# Tuning a nanobody against a NifU family protein

A patch of helices and neighboring loops, where greasy side chains sit among charged ones, is the surface this nanobody (VHH) covers. It belongs to our target, a SUF system NifU family Fe-S cluster assembly protein from Verrucomicrobiota. Every structure and outcome here comes from a computer model, with nothing measured at the bench.

Target sequence: MNSELKALYRDTLLKHSREPKNKRVLKDADAYFELKNPLCGDLITLYLKVSRRMVSEATFEAQCCSICMASASMLTEQITQSDIEGGIEFADSLIESLLQPGFSIATLENEDIQSLAGVKSFPSRIRCATLPWEAFKGAVSRLI

Starting nanobody: EVQLVESGGGLVQAGGSLRLSCVASGIDISNSYMAWYRQPPGNERDWVATIIPRRTFYADSVKGRFTVSRDNAKNTLYLQMNSLEPEDTATYYCWDYYHNIWGQGTLVTVSS

Predicted structure:
């Protein structure tokens, strides 16, 4: 395992994967979206409850790798109590940053999420990190 | 069946130009996130360029010399390579984000 792959499994990422935040079904969700990565079998369902165009609660259930689990955990903390449009803009910025191995993810101003930067060197792992954010965009599309 | 097939590689002298093609089948690339990577002999695969619906991004080593584009009608991704240098010698691969699929690669050799 090279040094960049070892960095991928740093303390922050492992903590979120082992003790994910907001991993539960939200029975009275205003929207939810299920997404599967057919190549690795990662499966996530993201649940949203919204009030006045703000995400009041975000939860998820998943059967997925450590990267996807950690990313989903970080997502729920990032978007809770933020407006829907801001959450979509953040999701787009994250996905775009991970698709540019030459650019720093530090500009996203979230220290936990910066732990996902290691996937940039492993294209097969990028969607493990981005799948929860795609599911978030999917869930938002169903609020209309 | 999703498939990417690269072509257009070959032998070229330094300072020359070459255009690579990546023909996609089984997927519609018009709004996909796609990239070019290259693998120099004896080295790891390196990122070259990425295209998303409204933007393109380039590795510093190719910026200003290479241009990524796509033709949605032909479902084809292109890499225009100008001012080629011996250091650009590599097998070039196209990659699709959504399906995480690679083409077979096309060899570019740049001689001095």
């Amino acid at each position: 395992m090279n040094s960049e792959l070892k960095a991928l499994y740093r303390d922050t990422l492992l903590k979120h994967s082992r003790e994910p935040k907001n991993k539960r079904v939200l029975k009275d969700a205003d929207a939810y979206f299920e997404l599967k990565n057919p190549l690795c079998g990662d499966l996530i369902t993201l649940y949203l409850k919204v009030s006045r165009r703000m995400v009041s609660e975000a939860t998820f259930e998943a059967q997925c790798c450590s990267i996807c689990m950690a990313s989903a955990s970080m997502l729920t903390e990032q978007i809770t109590q933020s407006d829907i449009e801001g959450g979509i803009e953040f999701a787009d910025s994250l996905i775009e940053s991970l698709l540019q191995p030459g650019f720093s993810i530090a500009t996203l101003e979230n220290e936990d999420i910066q732990s996902l930067a290691g996937v940039k060197s492993f294209p097969s792992r990028i969607r493990c990190a981005t799948l929860p954010w795609e599911a978030f965009k999917g869930a938002v599309s169903r609020l209309i | 069946e999703v498939q990417l097939v690269e072509s257009g590689g070959g032998l070229v002298q330094a300072g020359g130009s070459l255009r690579l093609s990546c023909v996609a089948s089984g997927i519609d690339i018009s709004n996909s996130y796609m990239a070019w990577y290259r693998q120099p002999p004896g080295n790891e695969r390196d990122w070259v360029a990425t295209i998303i619906p409204r933007r393109t991004f380039y590795a510093d080593s190719v910026k200003g010399r290479f241009t990524v584009s796509r033709d949605n009608a032909k479902n084809t991704l292109y890499l225009q390579m100008n001012s080629l240098e011996p250091e650009d010698t590599a097998t070039y691969y196209c990659w699709d984000y959504y399906h995480n699929i690679w083409g077979q690669g096309t060899l570019v050799t740049v001689s001095s």

Residues are numbered sequentially along each chain, not by an antibody scheme. At the start, the binder's Tyr33, Trp95 and Tyr97 gather around target Leu99, while its framework residues Tyr37, Trp47 and Trp102 meet the target's loops and Pro123. Each candidate changes the binder and is compared with the incumbent, the best design so far.

## Serine in place of Arg54, lysine in place of Arg55

Problem: What happens when both arginines in CDR2 are replaced?

Solution: The candidate is more likely to bind, by the model, and becomes the incumbent. Position 54 has no steady contact before or after. Lys55 keeps the arginine's salt bridge to target Glu96 and also lies against that residue. The fit may be closer, but the two changes cannot be credited separately.

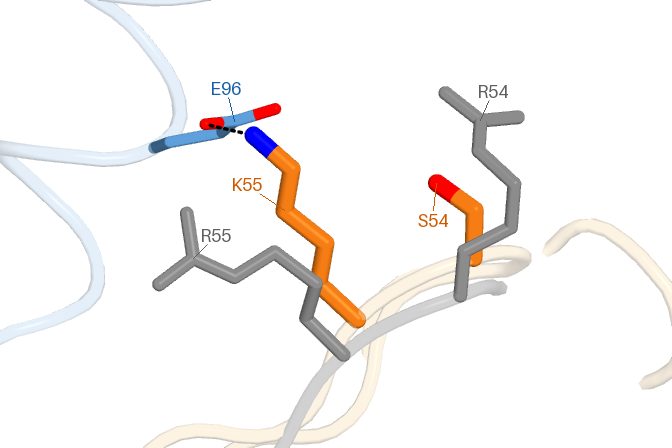
Lysine in place of Arg55 and serine in place of Arg54 near target Glu96, with old side chains gray, new ones orange and target residues blue. Here and below, any dashes link polar atoms that lie close in one sampled model; the description keeps to bonds found in a majority of the models.

## Phenylalanine in place of Lys55

Problem: How does an aromatic ring fare at this CDR2 position?

Solution: The predicted effect is strongly negative. The model can no longer place the binder reliably, so there are no new contacts to read. Phenylalanine cannot form the lysine's salt bridge with target Glu96, which is the likely cause.

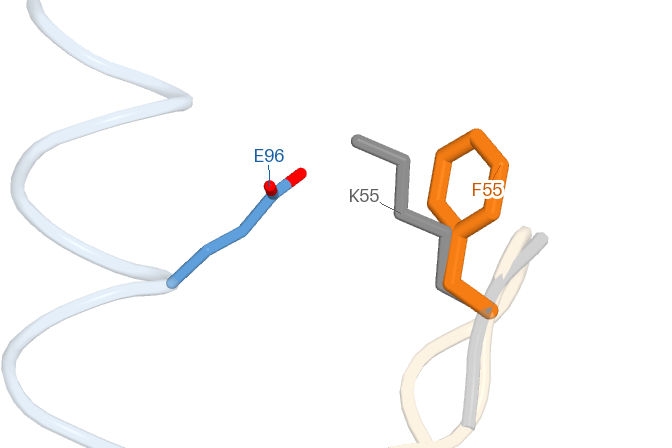
Phenylalanine in place of Lys55, laid onto the earlier pose beside target Glu96.

## Phenylalanine in place of Lys55, leucine in place of Phe57

Problem: What if that ring comes with a second CDR2 change?

Solution: This pair comes out far behind in the prediction. Lys55's salt bridge and Phe57's contacts with target Glu96 and Gln100 give way to an uncertain binding position. Phe55 alone does similar damage, so we learn little about leucine.

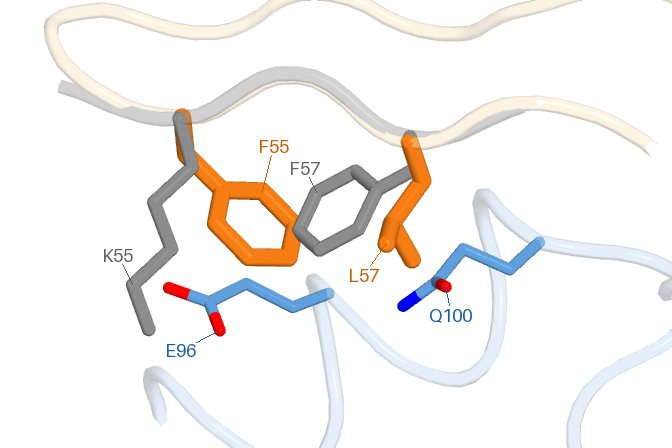
Phenylalanine in place of Lys55 and leucine in place of Phe57, laid onto the earlier pose near target Glu96 and Gln100.

## Isoleucine in place of Thr50, glutamine in place of Asn100

Problem: What do bulkier residues do in CDR2 and CDR3 together?

Solution: They are predicted to impair binding severely, and no trustworthy complex emerges. In the incumbent, Thr50 hydrogen-bonds to the backbone of target Leu99, and Asn100 rests against target Leu39 and Ser124. Isoleucine has no hydroxyl for that bond and glutamine needs more room, so either could be responsible.

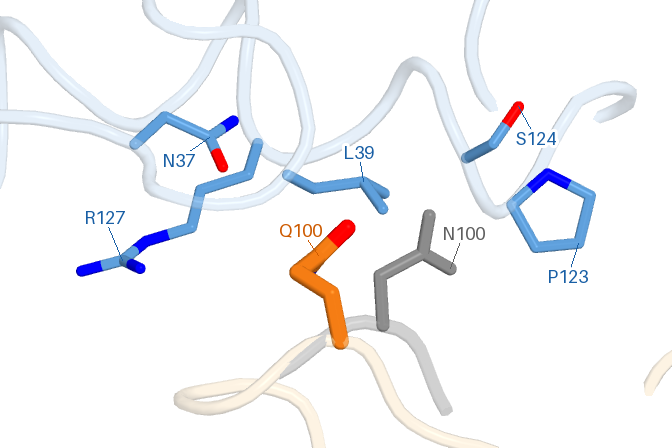
Glutamine in place of Asn100, with target Asn37, Leu39, Pro123, Ser124 and Arg127.

## Aspartate in place of Tyr98

Problem: How does CDR3 respond when a large ring becomes a small acid?

Solution: Aspartate comes out ahead in the prediction and is carried forward. Tyr98 reaches target Arg127 through a backbone hydrogen bond, whereas Asp98 forms a salt bridge with it and touches target Leu39.

The binder also shifts. Its Asn31 gains a backbone hydrogen bond to Arg127, and its Tyr33 leaves target Ile95 to lean on Arg127 and hydrogen-bond to target Thr130. Binder Tyr37 loses target Pro123, and binder Thr50 loses its bond to Leu99. The charge pair probably helps, though the new seating may contribute too.

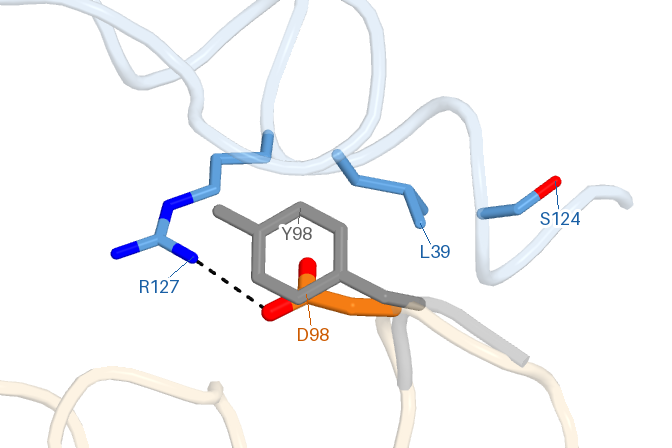
Aspartate in place of Tyr98, with the old binder laid onto the new pose near target Leu39, Ser124 and Arg127.

## Methionine in place of Phe57

Problem: What does a flexible chain do in place of this CDR2 ring?

Solution: Methionine is predicted to improve binding, giving a new incumbent. Both side chains lie against target Glu96 and Leu99, so the contacts do not explain the gain. A non-aromatic chain may simply settle there more easily.

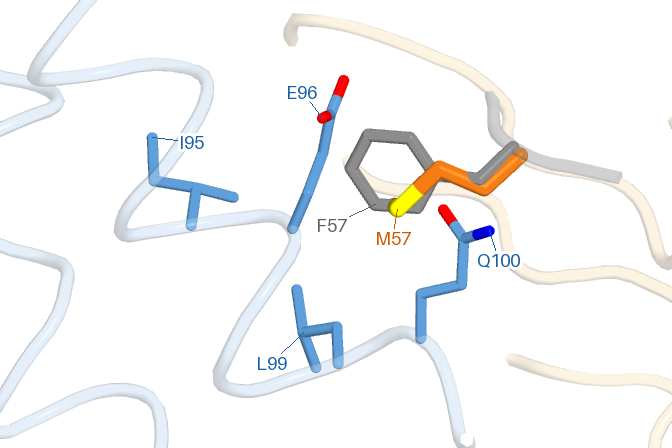
Methionine in place of Phe57, with target Ile95, Glu96, Leu99 and Gln100.

## Tyrosine in place of Lys55

Problem: How does a ring bearing a hydroxyl perform here in CDR2?

Solution: By the model, this candidate is less likely to bind. Lys55 now forms salt bridges with target Asp92 and Glu96, while tyrosine only grazes them and target Lys137. Binder Tyr33 gains a hydrogen bond to target Glu134, apparently too little compensation. Both aromatic substitutions suggest that this position needs its positive charge.

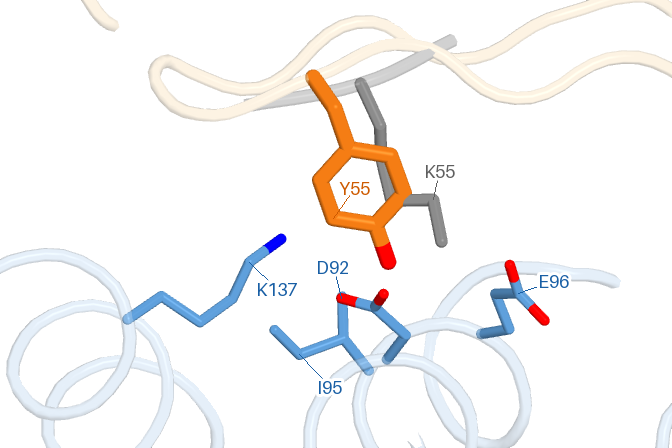
Tyrosine in place of Lys55, with target Asp92, Ile95, Glu96 and Lys137.

## Leucine in place of Met57

Problem: Does branching matter at this CDR2 position?

Solution: The prediction is essentially level, and methionine stays. Leucine covers the same target residues, Glu96 and Leu99. Elsewhere, binder Thr50 gains contact with Leu99, and binder Lys55 comes near the similarly charged target Lys137. Either aliphatic side chain seems adequate.

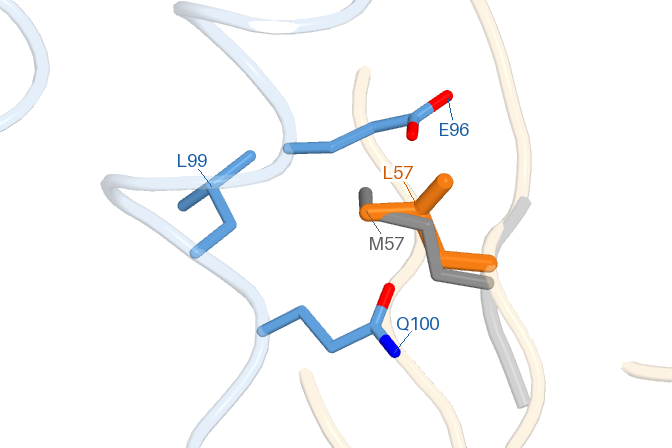
Leucine in place of Met57, with target Glu96, Leu99 and Gln100.

## Tryptophan in place of Tyr33

Problem: What does a larger ring do in CDR1?

Solution: The candidate falls far behind in the prediction. Tryptophan keeps tyrosine's contacts with target Leu99, Arg127 and Thr130 and adds Ile95 and Glu134, but loses the hydrogen bond to Thr130.

Other binder residues adjust. Thr50 gains packing and a hydrogen bond at target Leu99, and Met57 reaches target Gln100. However, Asn31 loses its bond to target Arg127, Ser54 its hydrogen bond to target Glu134, and Lys55 its salt bridge to target Asp92. The extra bulk appears to unseat these polar pairings.

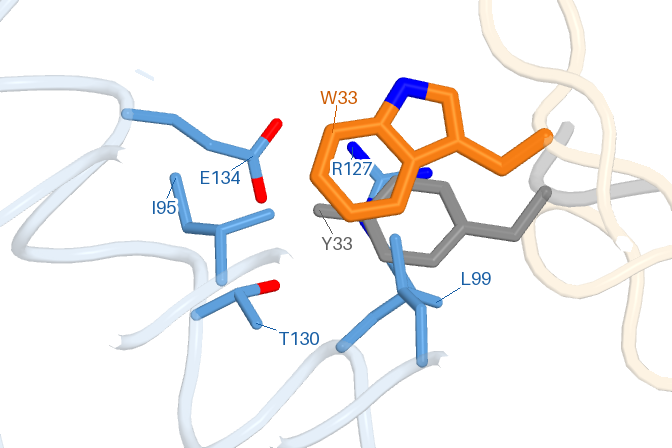
Tryptophan in place of Tyr33, with target Ile95, Leu99, Arg127, Thr130 and Glu134.

## Aspartate in place of Pro53

Problem: What follows when CDR2 trades its proline for an acid?

Solution: The predicted effect is sharply negative, and the binder's placement becomes uncertain. Pro53 only brushes target Arg127, so lost contact explains little. Proline may hold the loop in shape, or the acid may be repelled by target Glu134.

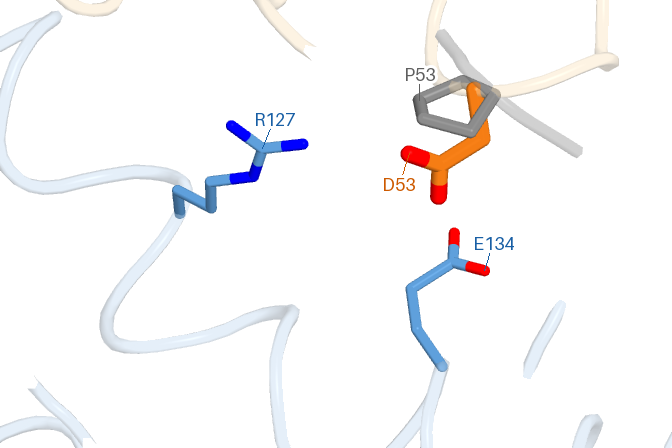
Aspartate in place of Pro53, laid onto the earlier pose near target Arg127 and Glu134.

## Glycine in place of Tyr33

Problem: What happens with no side chain at this CDR1 position?

Solution: The model finds binding much less likely and offers no dependable complex. Glycine can supply neither tyrosine's packing against target Leu99, Arg127 and Thr130 nor its hydrogen bond to Thr130. Together with the tryptophan result, this suggests that tyrosine's size and hydroxyl suit the site.

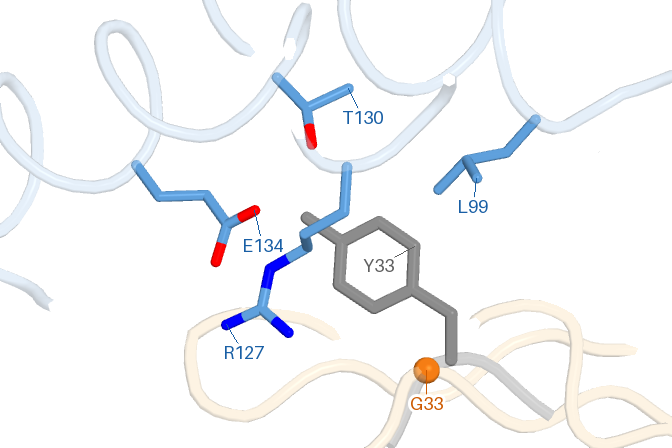
Glycine in place of Tyr33, with target Leu99, Arg127, Thr130 and Glu134.

## Glutamate in place of Asn100

Problem: How does a longer, acidic side chain fare at this CDR3 position?

Solution: The predicted effect is positive, and this candidate takes over as incumbent. Asn100 by now only skims target Pro123. Glutamate lies against Pro123 and Ser124 and hydrogen-bonds to both the backbone and the side chain of that serine. Its reach and its carboxylate, a good hydrogen-bond acceptor, probably work together.

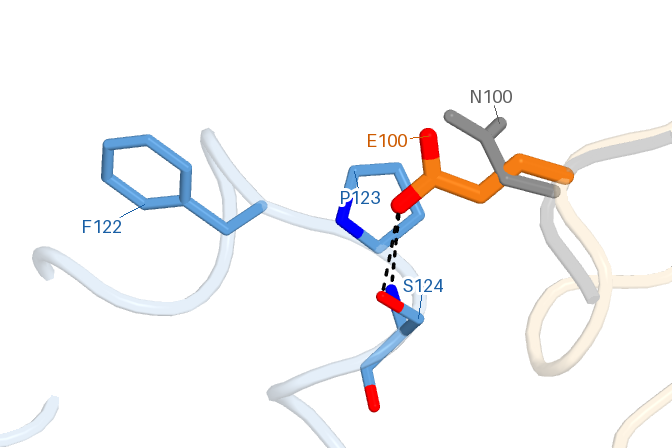
Glutamate in place of Asn100, with target Phe122, Pro123 and Ser124.

## Aspartate in place of Asn31

Problem: What does a negative charge do here in CDR1?

Solution: Predicted binding is about the same, so asparagine remains. Both residues hydrogen-bond to target Arg127 through their backbone, and the acid adds no salt bridge. A backbone contact would be expected to tolerate such a similar side chain.

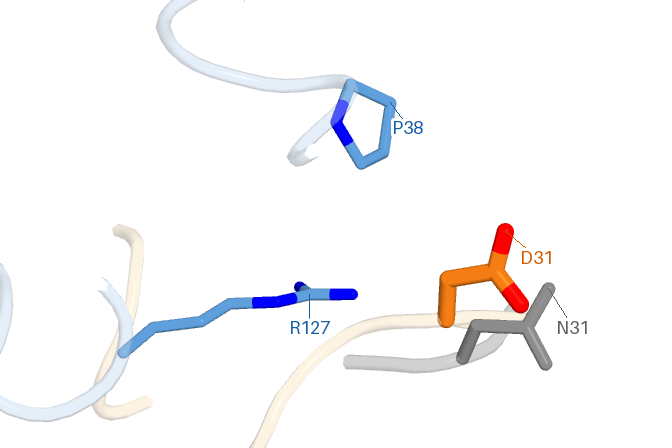
Aspartate in place of Asn31, with target Pro38 and Arg127.

## Leucine in place of Asp98

Problem: How does a hydrophobic residue compare with this CDR3 acid?

Solution: Leucine is predicted to impair binding greatly. It keeps the contact with target Leu39 but loses the salt bridge to target Arg127, and binder Thr50's new contact with target Leu99 does not compensate. Aspartate outperforms both tyrosine and leucine, which points to charge as the key property.

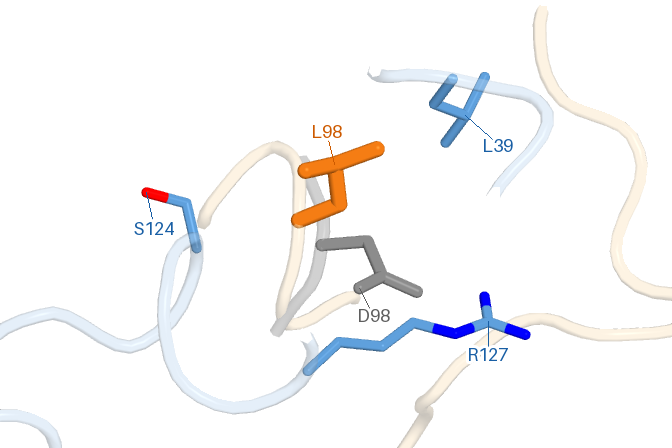
Leucine in place of Asp98, with target Leu39, Ser124 and Arg127.

## Alanine in place of Ile52

Problem: What comes of trimming this CDR2 side chain?

Solution: Alanine comes out behind in the prediction. Isoleucine sits against target Leu99, whereas alanine hardly reaches Leu99 or Glu134. Binder Tyr33 gains contact with target Ile126, and binder Ser54 gains packing and a backbone hydrogen bond with target Lys137, but binder Lys55 loses its salt bridge to target Asp92. Isoleucine's bulk probably both covers Leu99 and steadies the loop.

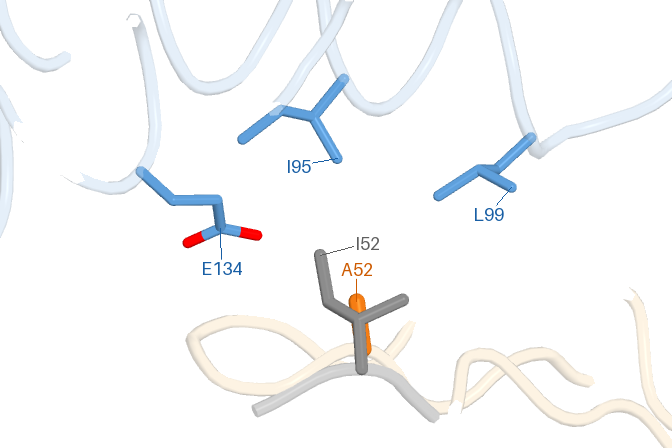
Alanine in place of Ile52, with target Ile95, Leu99 and Glu134.

## Arginine in place of Ser54, aspartate in place of Glu100

Problem: What happens when CDR2 regains an arginine and CDR3 takes a shorter acid?

Solution: The pair is far less likely to bind, by the model. Ser54's hydrogen bond to target Glu134 disappears, and arginine makes only glancing contact with target Phe33, Glu134 and Gly138. Asp100 loses glutamate's hydrogen bonds to target Ser124 and scarcely meets Pro123. Binder Lys55 gains contact with target Ile95. Both changed positions lose polar contacts, so the blame cannot be assigned to either alone.

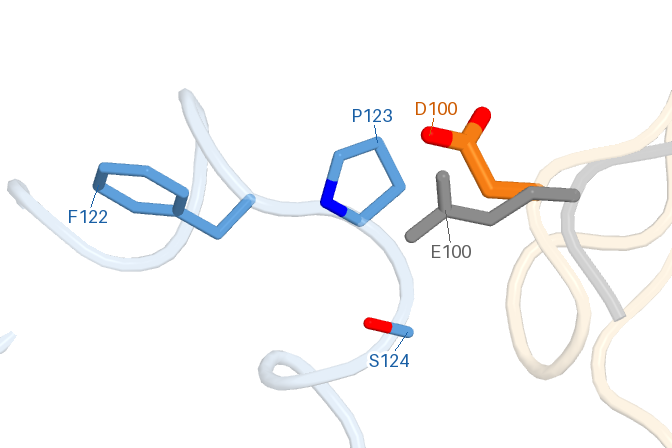
Aspartate in place of Glu100, with target Phe122, Pro123 and Ser124.

## The resulting design

The best design carries Ser54, Lys55, Met57, Asp98 and Glu100. It comes out far ahead of the start in the prediction, with a confidently modelled interface.

Final nanobody: EVQLVESGGGLVQAGGSLRLSCVASGIDISNSYMAWYRQPPGNERDWVATIIPSKTMYADSVKGRFTVSRDNAKNTLYLQMNSLEPEDTATYYCWDYDHEIWGQGTLVTVSS

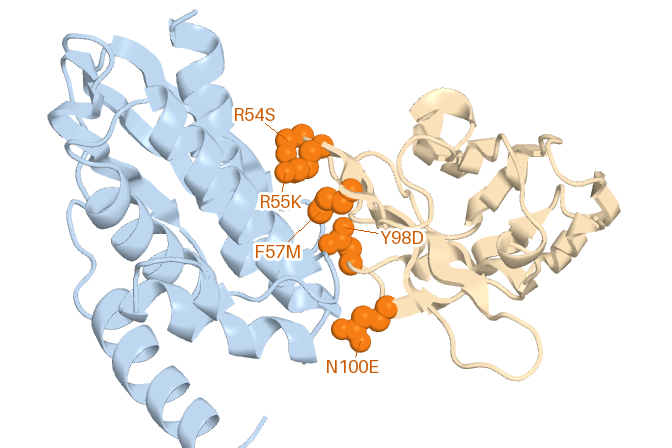
The whole final complex, with the target pale blue, the binder pale orange and the side chains that differ from the start as orange spheres.

## What this target wants

The predictions favor a hydrophobic center ringed by well-placed polar partners. Target Leu99 is covered by the binder's Tyr33, Ile52, Met57 and Tyr97. Position 33 does best with tyrosine, whose hydroxyl reaches target Thr130. Position 52 prefers isoleucine's bulk to alanine, and position 57 accepts methionine or leucine. Binder Trp47 rests on target Gln100 and Pro101, Trp95 on target Pro123, and His99 on target Leu39, though none of these was varied.

Around that center, the model favors a positive charge at binder position 55 for target Asp92 and Glu96, aspartate at 98 for target Arg127, and glutamate at 100 for target Ser124. Serine at 54 supplies a hydrogen bond to target Glu134, although its effect is never isolated.

The predictions argue against aromatic rings at 55, uncharged bulk at 98, tryptophan or glycine at 33, and aspartate in place of Pro53. Touching more of this target is not expected to help when it costs the salt bridges and hydrogen bonds around the center.